Student: How does a small protein hold on to a surface that mixes acidic side chains, nonpolar patches and polar strand backbone? That is the problem at this site on a bacterial HicB-like antitoxin domain-containing protein, and the binder is a 79-residue minibinder.

The target sequence: MHNEFTAIIEKDGEWFIAHCPEVPGANGQGKTIAECKSSLAEAISLILADRRQDALRGLPEDAIRETVSIS

The starting binder: SMSPAATIFLFALKVVQQMKREGKEPIPGTIDEDIARKVLVKDPELLEALKKVPFSEKLKEIFERVFRAAEEERRRRLQ

Computed backbone of the complex, before any changes:
């Protein structure tokens, strides 16, 4: 199983612009497809990190926090 | 100082956070100009940083509208 996200890329003049359907609010742009994808990936990373922070807010002090890897 | 890419990422995050505060769901592939304006009214340093970012033609058009609206609202608040 891969941690992959969908990039929807359009051309706008000399630019590529992108968004990710599964992460609303994540956008990217670049002069090449590679740059555009990299830009989008950073936006995705930031938004998901913010979601995690919000989800962790207000947890009981005695709650157990553990990690689960999907590989 | 923040790079153009970091500026864009920070702005995107603040827009998502603002939409969450207002109970709005983001629509993939769009920019909510009202939310964007509110973010930039609250953060004039981010507004000035975004002006230095090179945007695609479609994004440039949107941001110029948003910048104008945010600057007008901020001026009204100061006077």
């Amino acid at each position: 199983m891969h941690n992959e996200f969908t990039a929807i890329i359009e051309k706008d003049g000399e630019w590529f612009i992108a968004h990710c359907p599964e992460v609303p609010g994540a956008n990217g742009q670049g002069k090449t497809i590679a740059e555009c994808k990299s830009s989008l990936a950073e936006a995705i990373s930031l938004i998901l990190a913010d979601r995690r922070q919000d989800a962790l807010r207000g947890l009981p002090e005695d709650a157990i926090r553990e990690t689960v890897s999907i590989s | 100082s923040m790079s153009p890419a970091a500026t864009i990422f920070l702005f995107a995050l603040k827009v998502v956070q603002q939409m969450k505060r207002e109970g709005k769901e983001p629509i993939p592939g769009t920019i909510d100009e009202d939310i964007a304006r509110k973010v930039l009214v609250k953060d004039p340093e981010l507004l000035e940083a975004l002006k230095k970012v090179p945007f695609s033609e479609k994004l440039k058009e949107i941001f110029e509208r948003v910048f104008r609206a945010a600057e007008e609202e901020r001026r009204r608040r100061l006077q």

Tutor: Polar groups give up water when they are buried, so a binder has to offer them partners while it covers the nonpolar patches. All structures and outcomes here are computed rather than measured, and real binding may differ. Each variant is compared with the reference, meaning the best design so far. At first that is the starting binder, which has no reliable predicted position on the target.

Student: What does P26->Y do, in a loop of the binder?

Tutor: Predicted affinity falls. Tyrosine replaces a backbone-restraining ring with a large aromatic side chain, but neither design is placed reliably enough for contacts to explain the result. P26 stays.

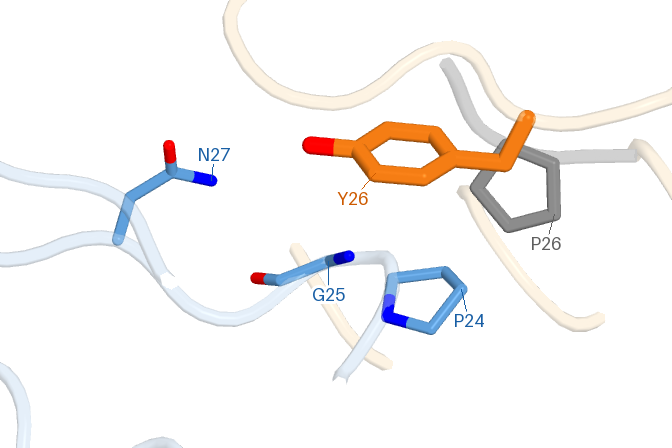
Binder edit P26->Y near target P24, G25 and N27, with the old side chain gray, the new one orange and target residues blue. The close-ups each come from a single predicted structure, whose polar contacts are dashed; a bond that most other predictions lack is treated as absent in the text.

Student: And G29->S, also in a loop?

Tutor: The predicted effect is negative, so G29 is kept. Serine adds a small polar side chain and restricts the backbone, but with the docking uncertain before and after, the cause is unclear.

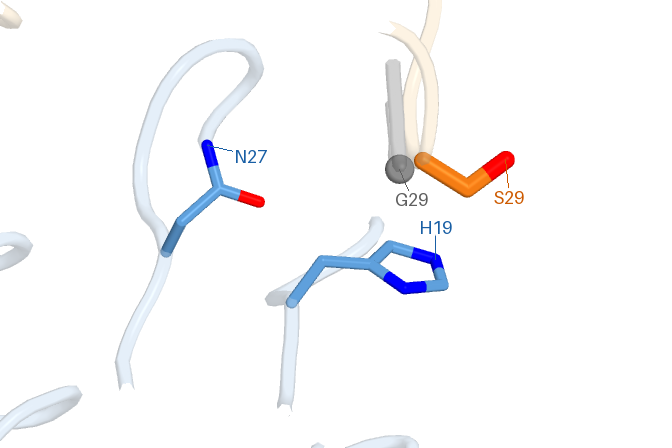
Binder edit G29->S beside target H19 and N27.

Student: What about K58->Y, in the binder's fourth helix?

Tutor: It is computed to be unfavorable, and K58 remains. Giving up a positive charge could matter against an acidic surface, though neither design has a dependable pose to support that inference.

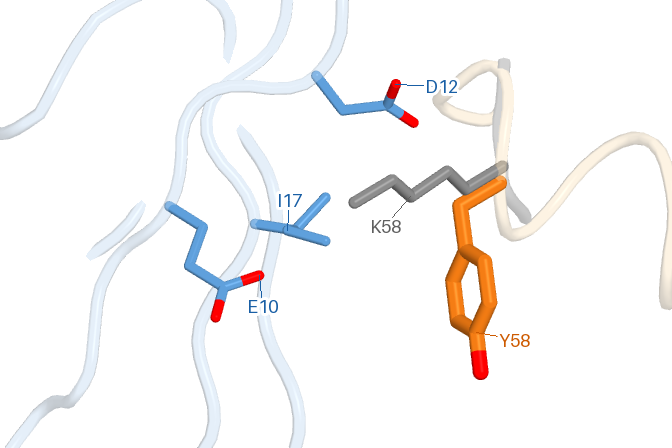
Binder edit K58->Y with target E10, D12 and I17.

Student: How does A12->Q fare, in the first helix?

Tutor: Predicted affinity rises sharply, and this variant becomes the reference. Where the alanine design has no settled placement, binder Q12 lies against target N27 and hydrogen bonds to its backbone. Alanine has neither the reach nor the amide for that. Since backbone groups sit in fairly fixed positions, the bond plausibly helps set the alignment of the whole binder.

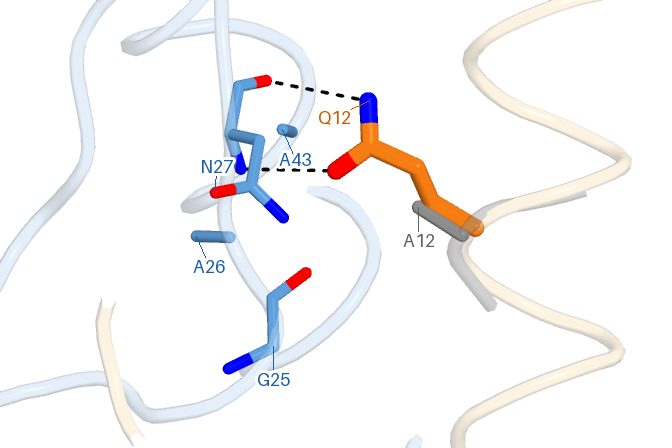
Binder edit A12->Q among target G25, A26, N27 and A43.

Student: With Q12 in place, what comes of E57->P in the fourth helix?

Tutor: The predicted effect is positive, and P57 is carried forward. Binder E57 makes a backbone hydrogen bond to target D12, whereas proline rests against both D12 and W15. Binder L59 also gains contact with target I17. A proline ring suits an aromatic neighbor, and removing a negative charge beside an aspartate may help too.

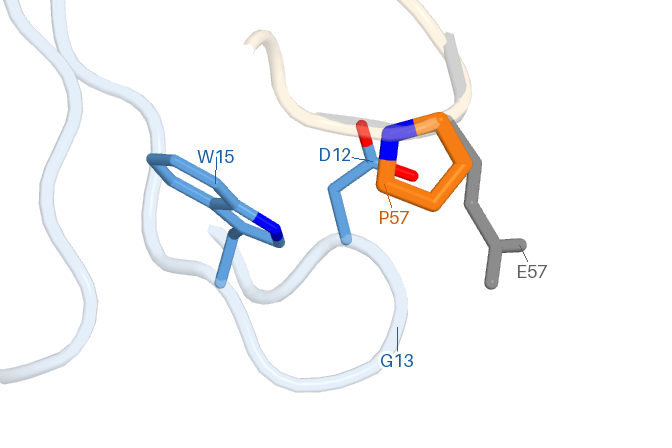
Binder edit E57->P near target D12, G13 and W15.

Student: What happens with L59->V, in the same helix?

Tutor: Predicted affinity is about level, so L59 stays. Leucine lies against target I17 and Q29, while the shorter valine only grazes D12 and I17. Binder P57 also trades its contact with target W15 for one with G13. The interface seems to absorb these shifts.

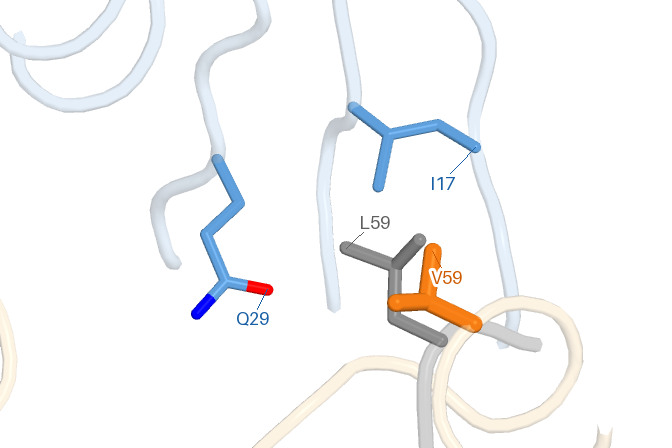
Binder edit L59->V with target I17 and Q29.

Student: And the loop edit P28->K?

Tutor: Predicted affinity falls steeply, and P28 is retained. The binder's proline nestles against target P21 and P24, but lysine keeps only P21. A compact nonpolar ring probably fits those prolines better than a flexible charged chain, and it may also hold the binder loop in shape.

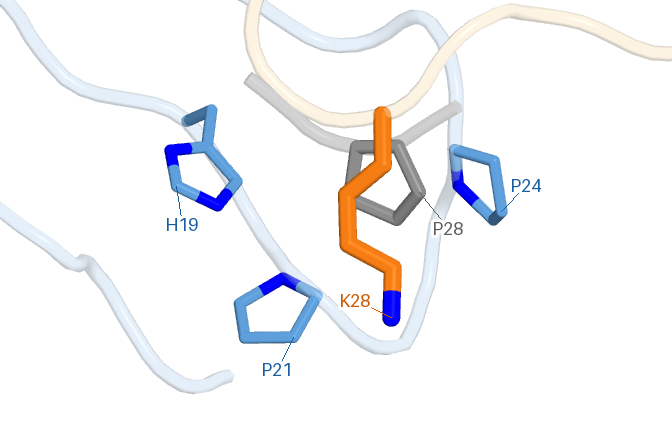
Binder edit P28->K beside target H19, P21 and P24.

Student: Back in the fourth helix, what does L59->S do?

Tutor: The predicted effect is neutral, and the reference stands. Serine gives up leucine's packing against target I17 and Q29 and just brushes D12, while binder K58 gains contact with that aspartate. Together with valine, this suggests that leucine's bulk is dispensable here.

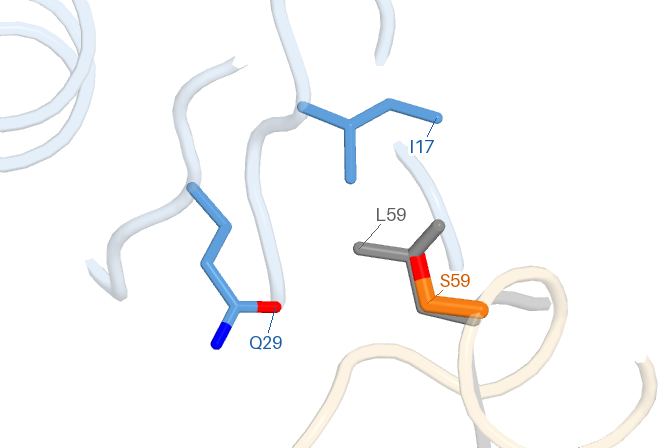
Binder edit L59->S near target I17 and Q29.

Student: How about K20->R, in the first helix?

Tutor: It is computed to be favorable, and R20 joins the reference. Lysine already forms salt bridges with D50 and D54 on a target helix. Arginine keeps both and also packs against D54. Its broad, flat guanidinium group may fit the acidic pair more closely while carrying the same charge.

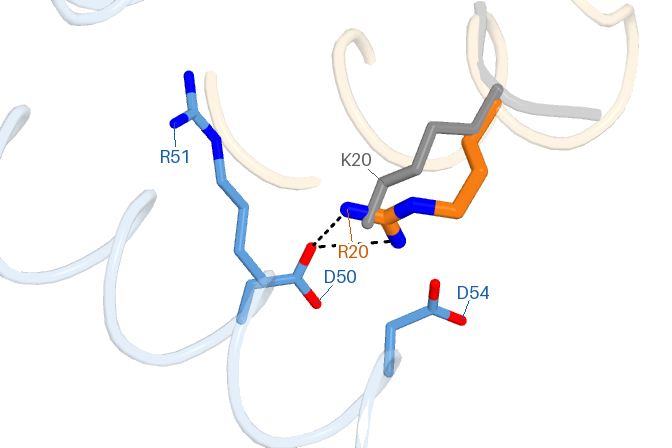
Binder edit K20->R with target D50, R51 and D54.

Student: What does the same exchange do in the fourth helix, as K58->R?

Tutor: Predicted affinity hardly moves, so K58 stays. Both residues form a salt bridge with target E10 and a backbone hydrogen bond to D12, although arginine loses lysine's packing against D12. Either positive side chain appears to serve.

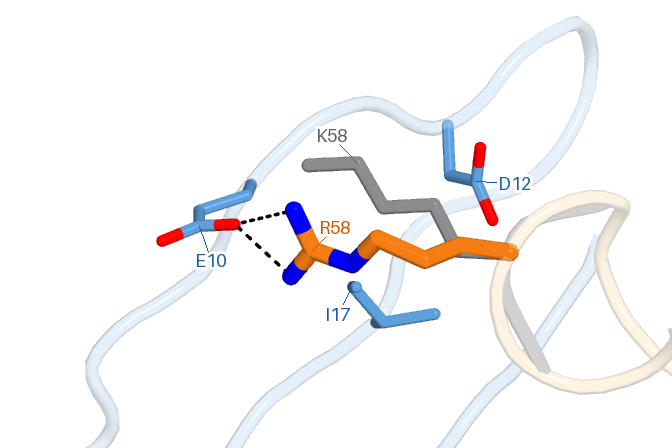
Binder edit K58->R beside target E10, D12 and I17.

Student: And F9->K, in the first helix?

Tutor: It is computed to be roughly neutral, and F9 is kept. Phenylalanine spreads over target S39, E42 and L46. Lysine concentrates on E42, touching it and forming a salt bridge, while binder L13 picks up contact with target L46. The new interactions may offset the loss of the ring.

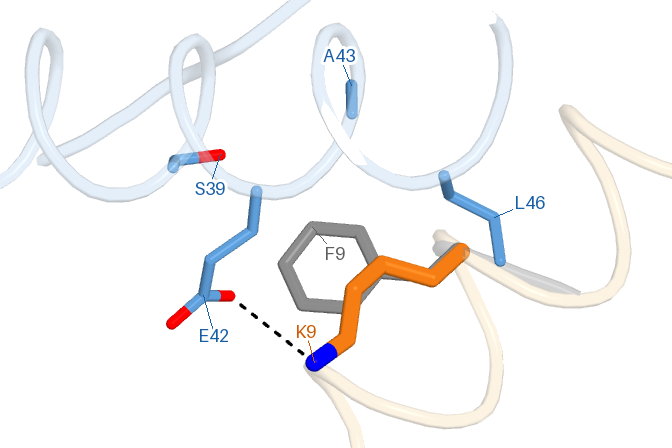
Binder edit F9->K among target S39, E42, A43 and L46.

Student: What follows from G29->E in the loop?

Tutor: The predicted effect is negative, so glycine remains. Binder G29 only skims target H19 and N27, whereas glutamate presses against H19. The added contact does not explain the loss, but a side chain here may crowd the interface or disturb the loop.

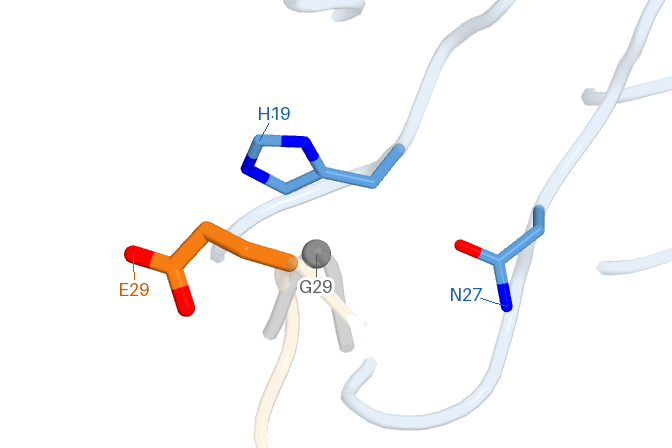
Binder edit G29->E near target H19 and N27.

Student: How does G29->S fare against the present reference?

Tutor: Predicted affinity falls here too, and the edit is dropped. Serine also replaces glycine's light contacts with packing against target H19. Since a small neutral residue and a larger charged one both do worse, charge alone is an unlikely cause. The loop probably benefits from glycine's small size or backbone freedom. In this variant, binder P57 also loses contact with target W15.

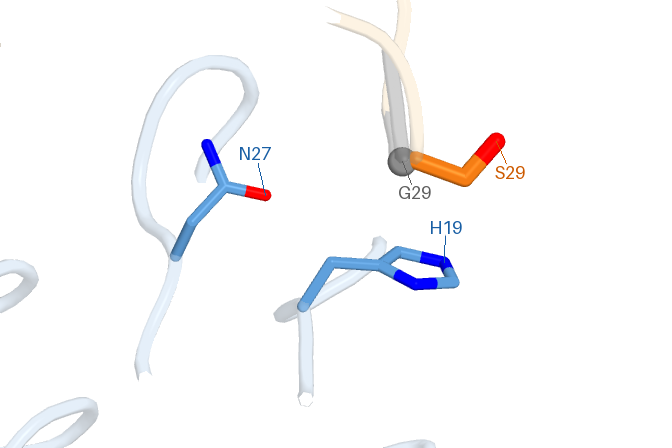
Binder edit G29->S with target H19 and N27.

Student: What about I8->F, in the first helix?

Tutor: Predicted affinity rises, and F8 is carried forward. Isoleucine scarcely reaches target Q29, while phenylalanine lies against N27, the strand residue that binder Q12 also engages. The flat ring plausibly covers this stretch of strand better than a shorter branched chain.

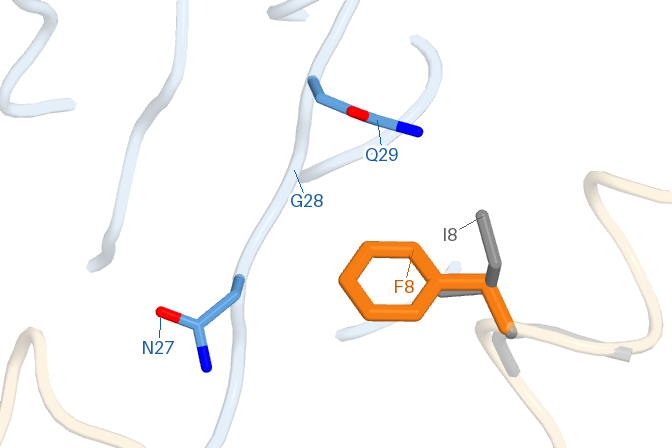
Binder edit I8->F beside target N27, G28 and Q29.

Student: With F8 present, what does K58->R do?

Tutor: The predicted effect is again negligible, and lysine stays. This time arginine reproduces all of its contacts: the salt bridge with target E10, and the backbone hydrogen bond and packing with D12. Arginine's advantage at binder position 20 thus seems specific to that setting.

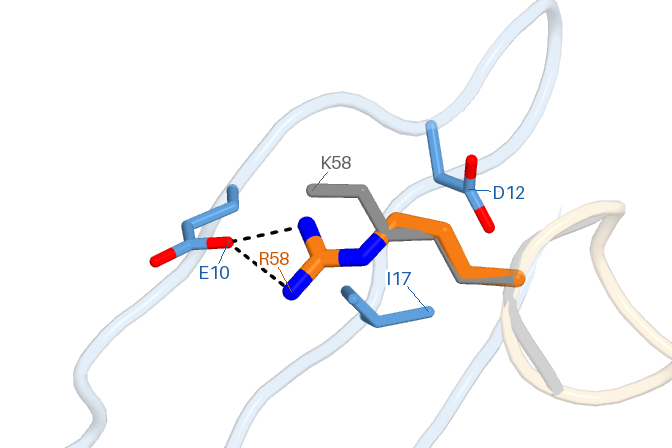
Binder edit K58->R near target E10, D12 and I17.

Student: And T30->K, in the loop?

Tutor: Predicted affinity is essentially unchanged, so T30 remains. Threonine has only a glancing contact with target N27, and lysine finds no lasting partner. There seems to be little to lose here, and the extra positive charge brings no evident benefit.

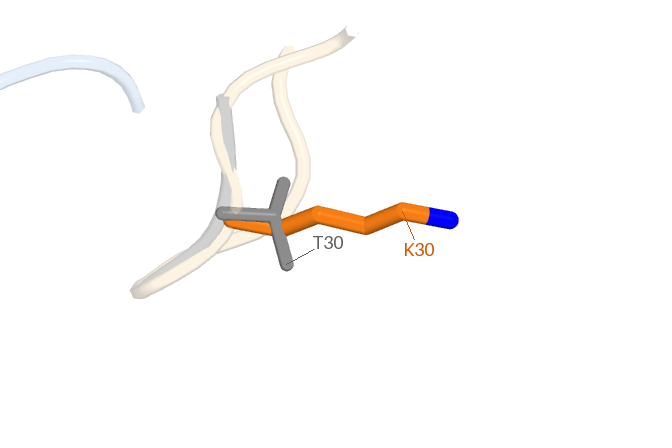
Binder edit T30->K, with no target residue close enough to be drawn.

Student: What comes of P54->E, in the loop before the fourth helix?

Tutor: It is computed to be about neutral, and P54 is kept. Both residues sit against target W15 and make a backbone hydrogen bond to Q29. Glutamate adds a salt bridge with target K31, but that may only repay the cost of taking water from the charges or of loosening the loop.

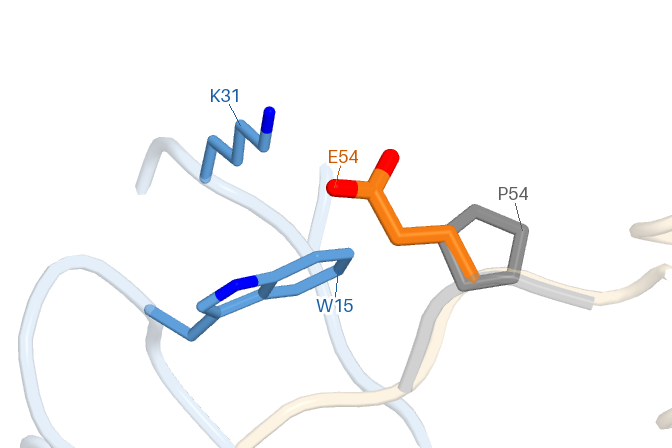
Binder edit P54->E with target W15 and K31.

Student: How does the neighboring loop edit V53->L fare?

Tutor: Predicted affinity holds about steady, and V53 stays. Valine makes marginal contact with target Q29, and leucine, though longer, makes no consistent contact. The position appears peripheral.

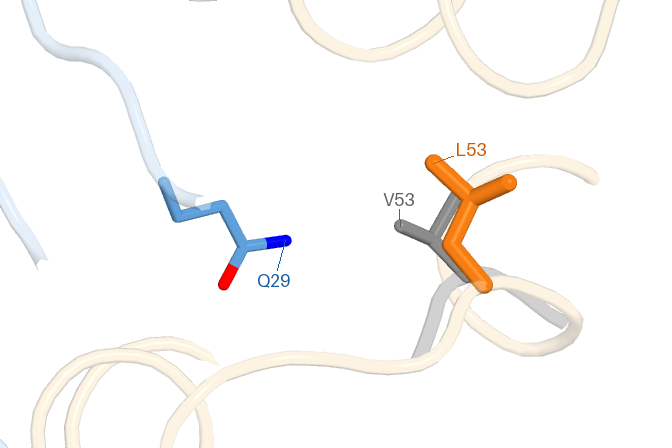
Binder edit V53->L beside target Q29.

Student: What does F9->Y do in the first helix?

Tutor: The predicted effect is neutral, leaving F9 in place. Both rings lie against target S39, E42 and L46, and tyrosine's hydroxyl gains no evident hydrogen bond to the target.

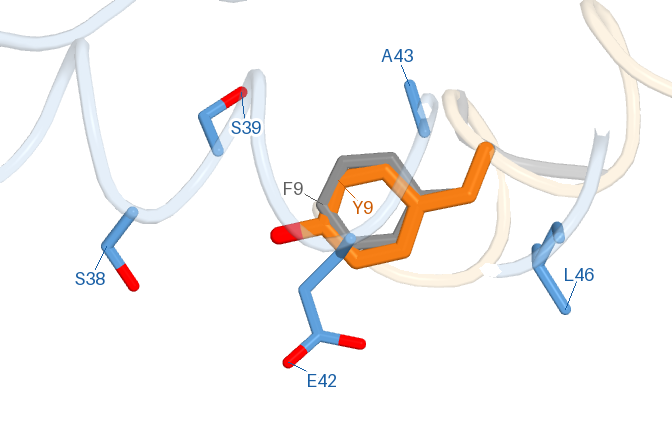
Binder edit F9->Y among target S38, S39, E42, A43 and L46.

Student: Which design ranks best overall?

Tutor: The one carrying I8->F, A12->Q, K20->R and E57->P. Its predicted affinity is far above that of the start, and its interface is modelled with confidence.

Its sequence: SMSPAATFFLFQLKVVQQMRREGKEPIPGTIDEDIARKVLVKDPELLEALKKVPFSPKLKEIFERVFRAAEEERRRRLQ

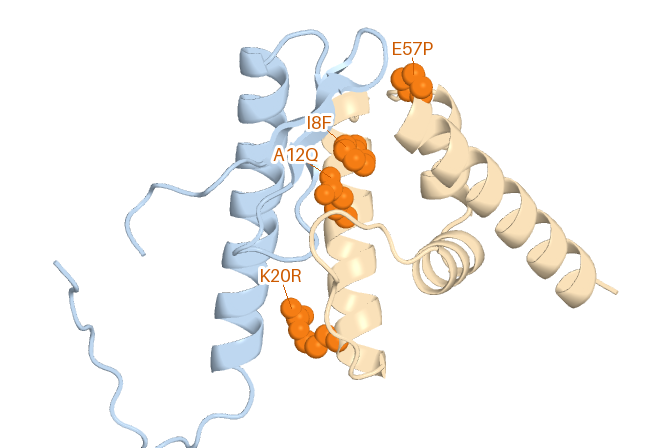
The whole final complex, with the target pale blue, the binder pale orange and the side chains that differ from the start as orange spheres.

Student: So what does this target want from a binder?

Tutor: The predictions favor a first helix that engages both a strand and a helix of the target. On the strand side, that means glutamine at binder position 12 to reach the backbone of target N27, and an aromatic ring at position 8 to cover the same residue. On the helix side, arginine is preferred to lysine at position 20, facing target D50 and D54. Binder L13 and Q17 also meet D50, and binder V16 meets target I47, though no variant tests those positions. Position 9 accepts phenylalanine, tyrosine or a lysine that pairs with target E42.

In the following loop, the predictions favor compact residues. Binder P26 lies against target P24 and G25, binder P28 fits against target P21 and P24, and position 29 does best as glycine.

Around the fourth helix, they favor proline at binder position 57 against target D12 and W15, and lysine or arginine at 58 for target E10. Binder P54 and the untested S56 add packing against target W15 and backbone hydrogen bonds to Q29, while position 59 tolerates smaller side chains.

The choices to avoid on the binder are lysine at 28, serine or glutamate at 29, and a return to alanine at 12 or glutamate at 57. Tyrosine at 26 or 58 is also disfavored, though only tested without a reliable pose. An extra contact or salt bridge does not by itself raise predicted affinity, so each needs weighing against what the old residue provides.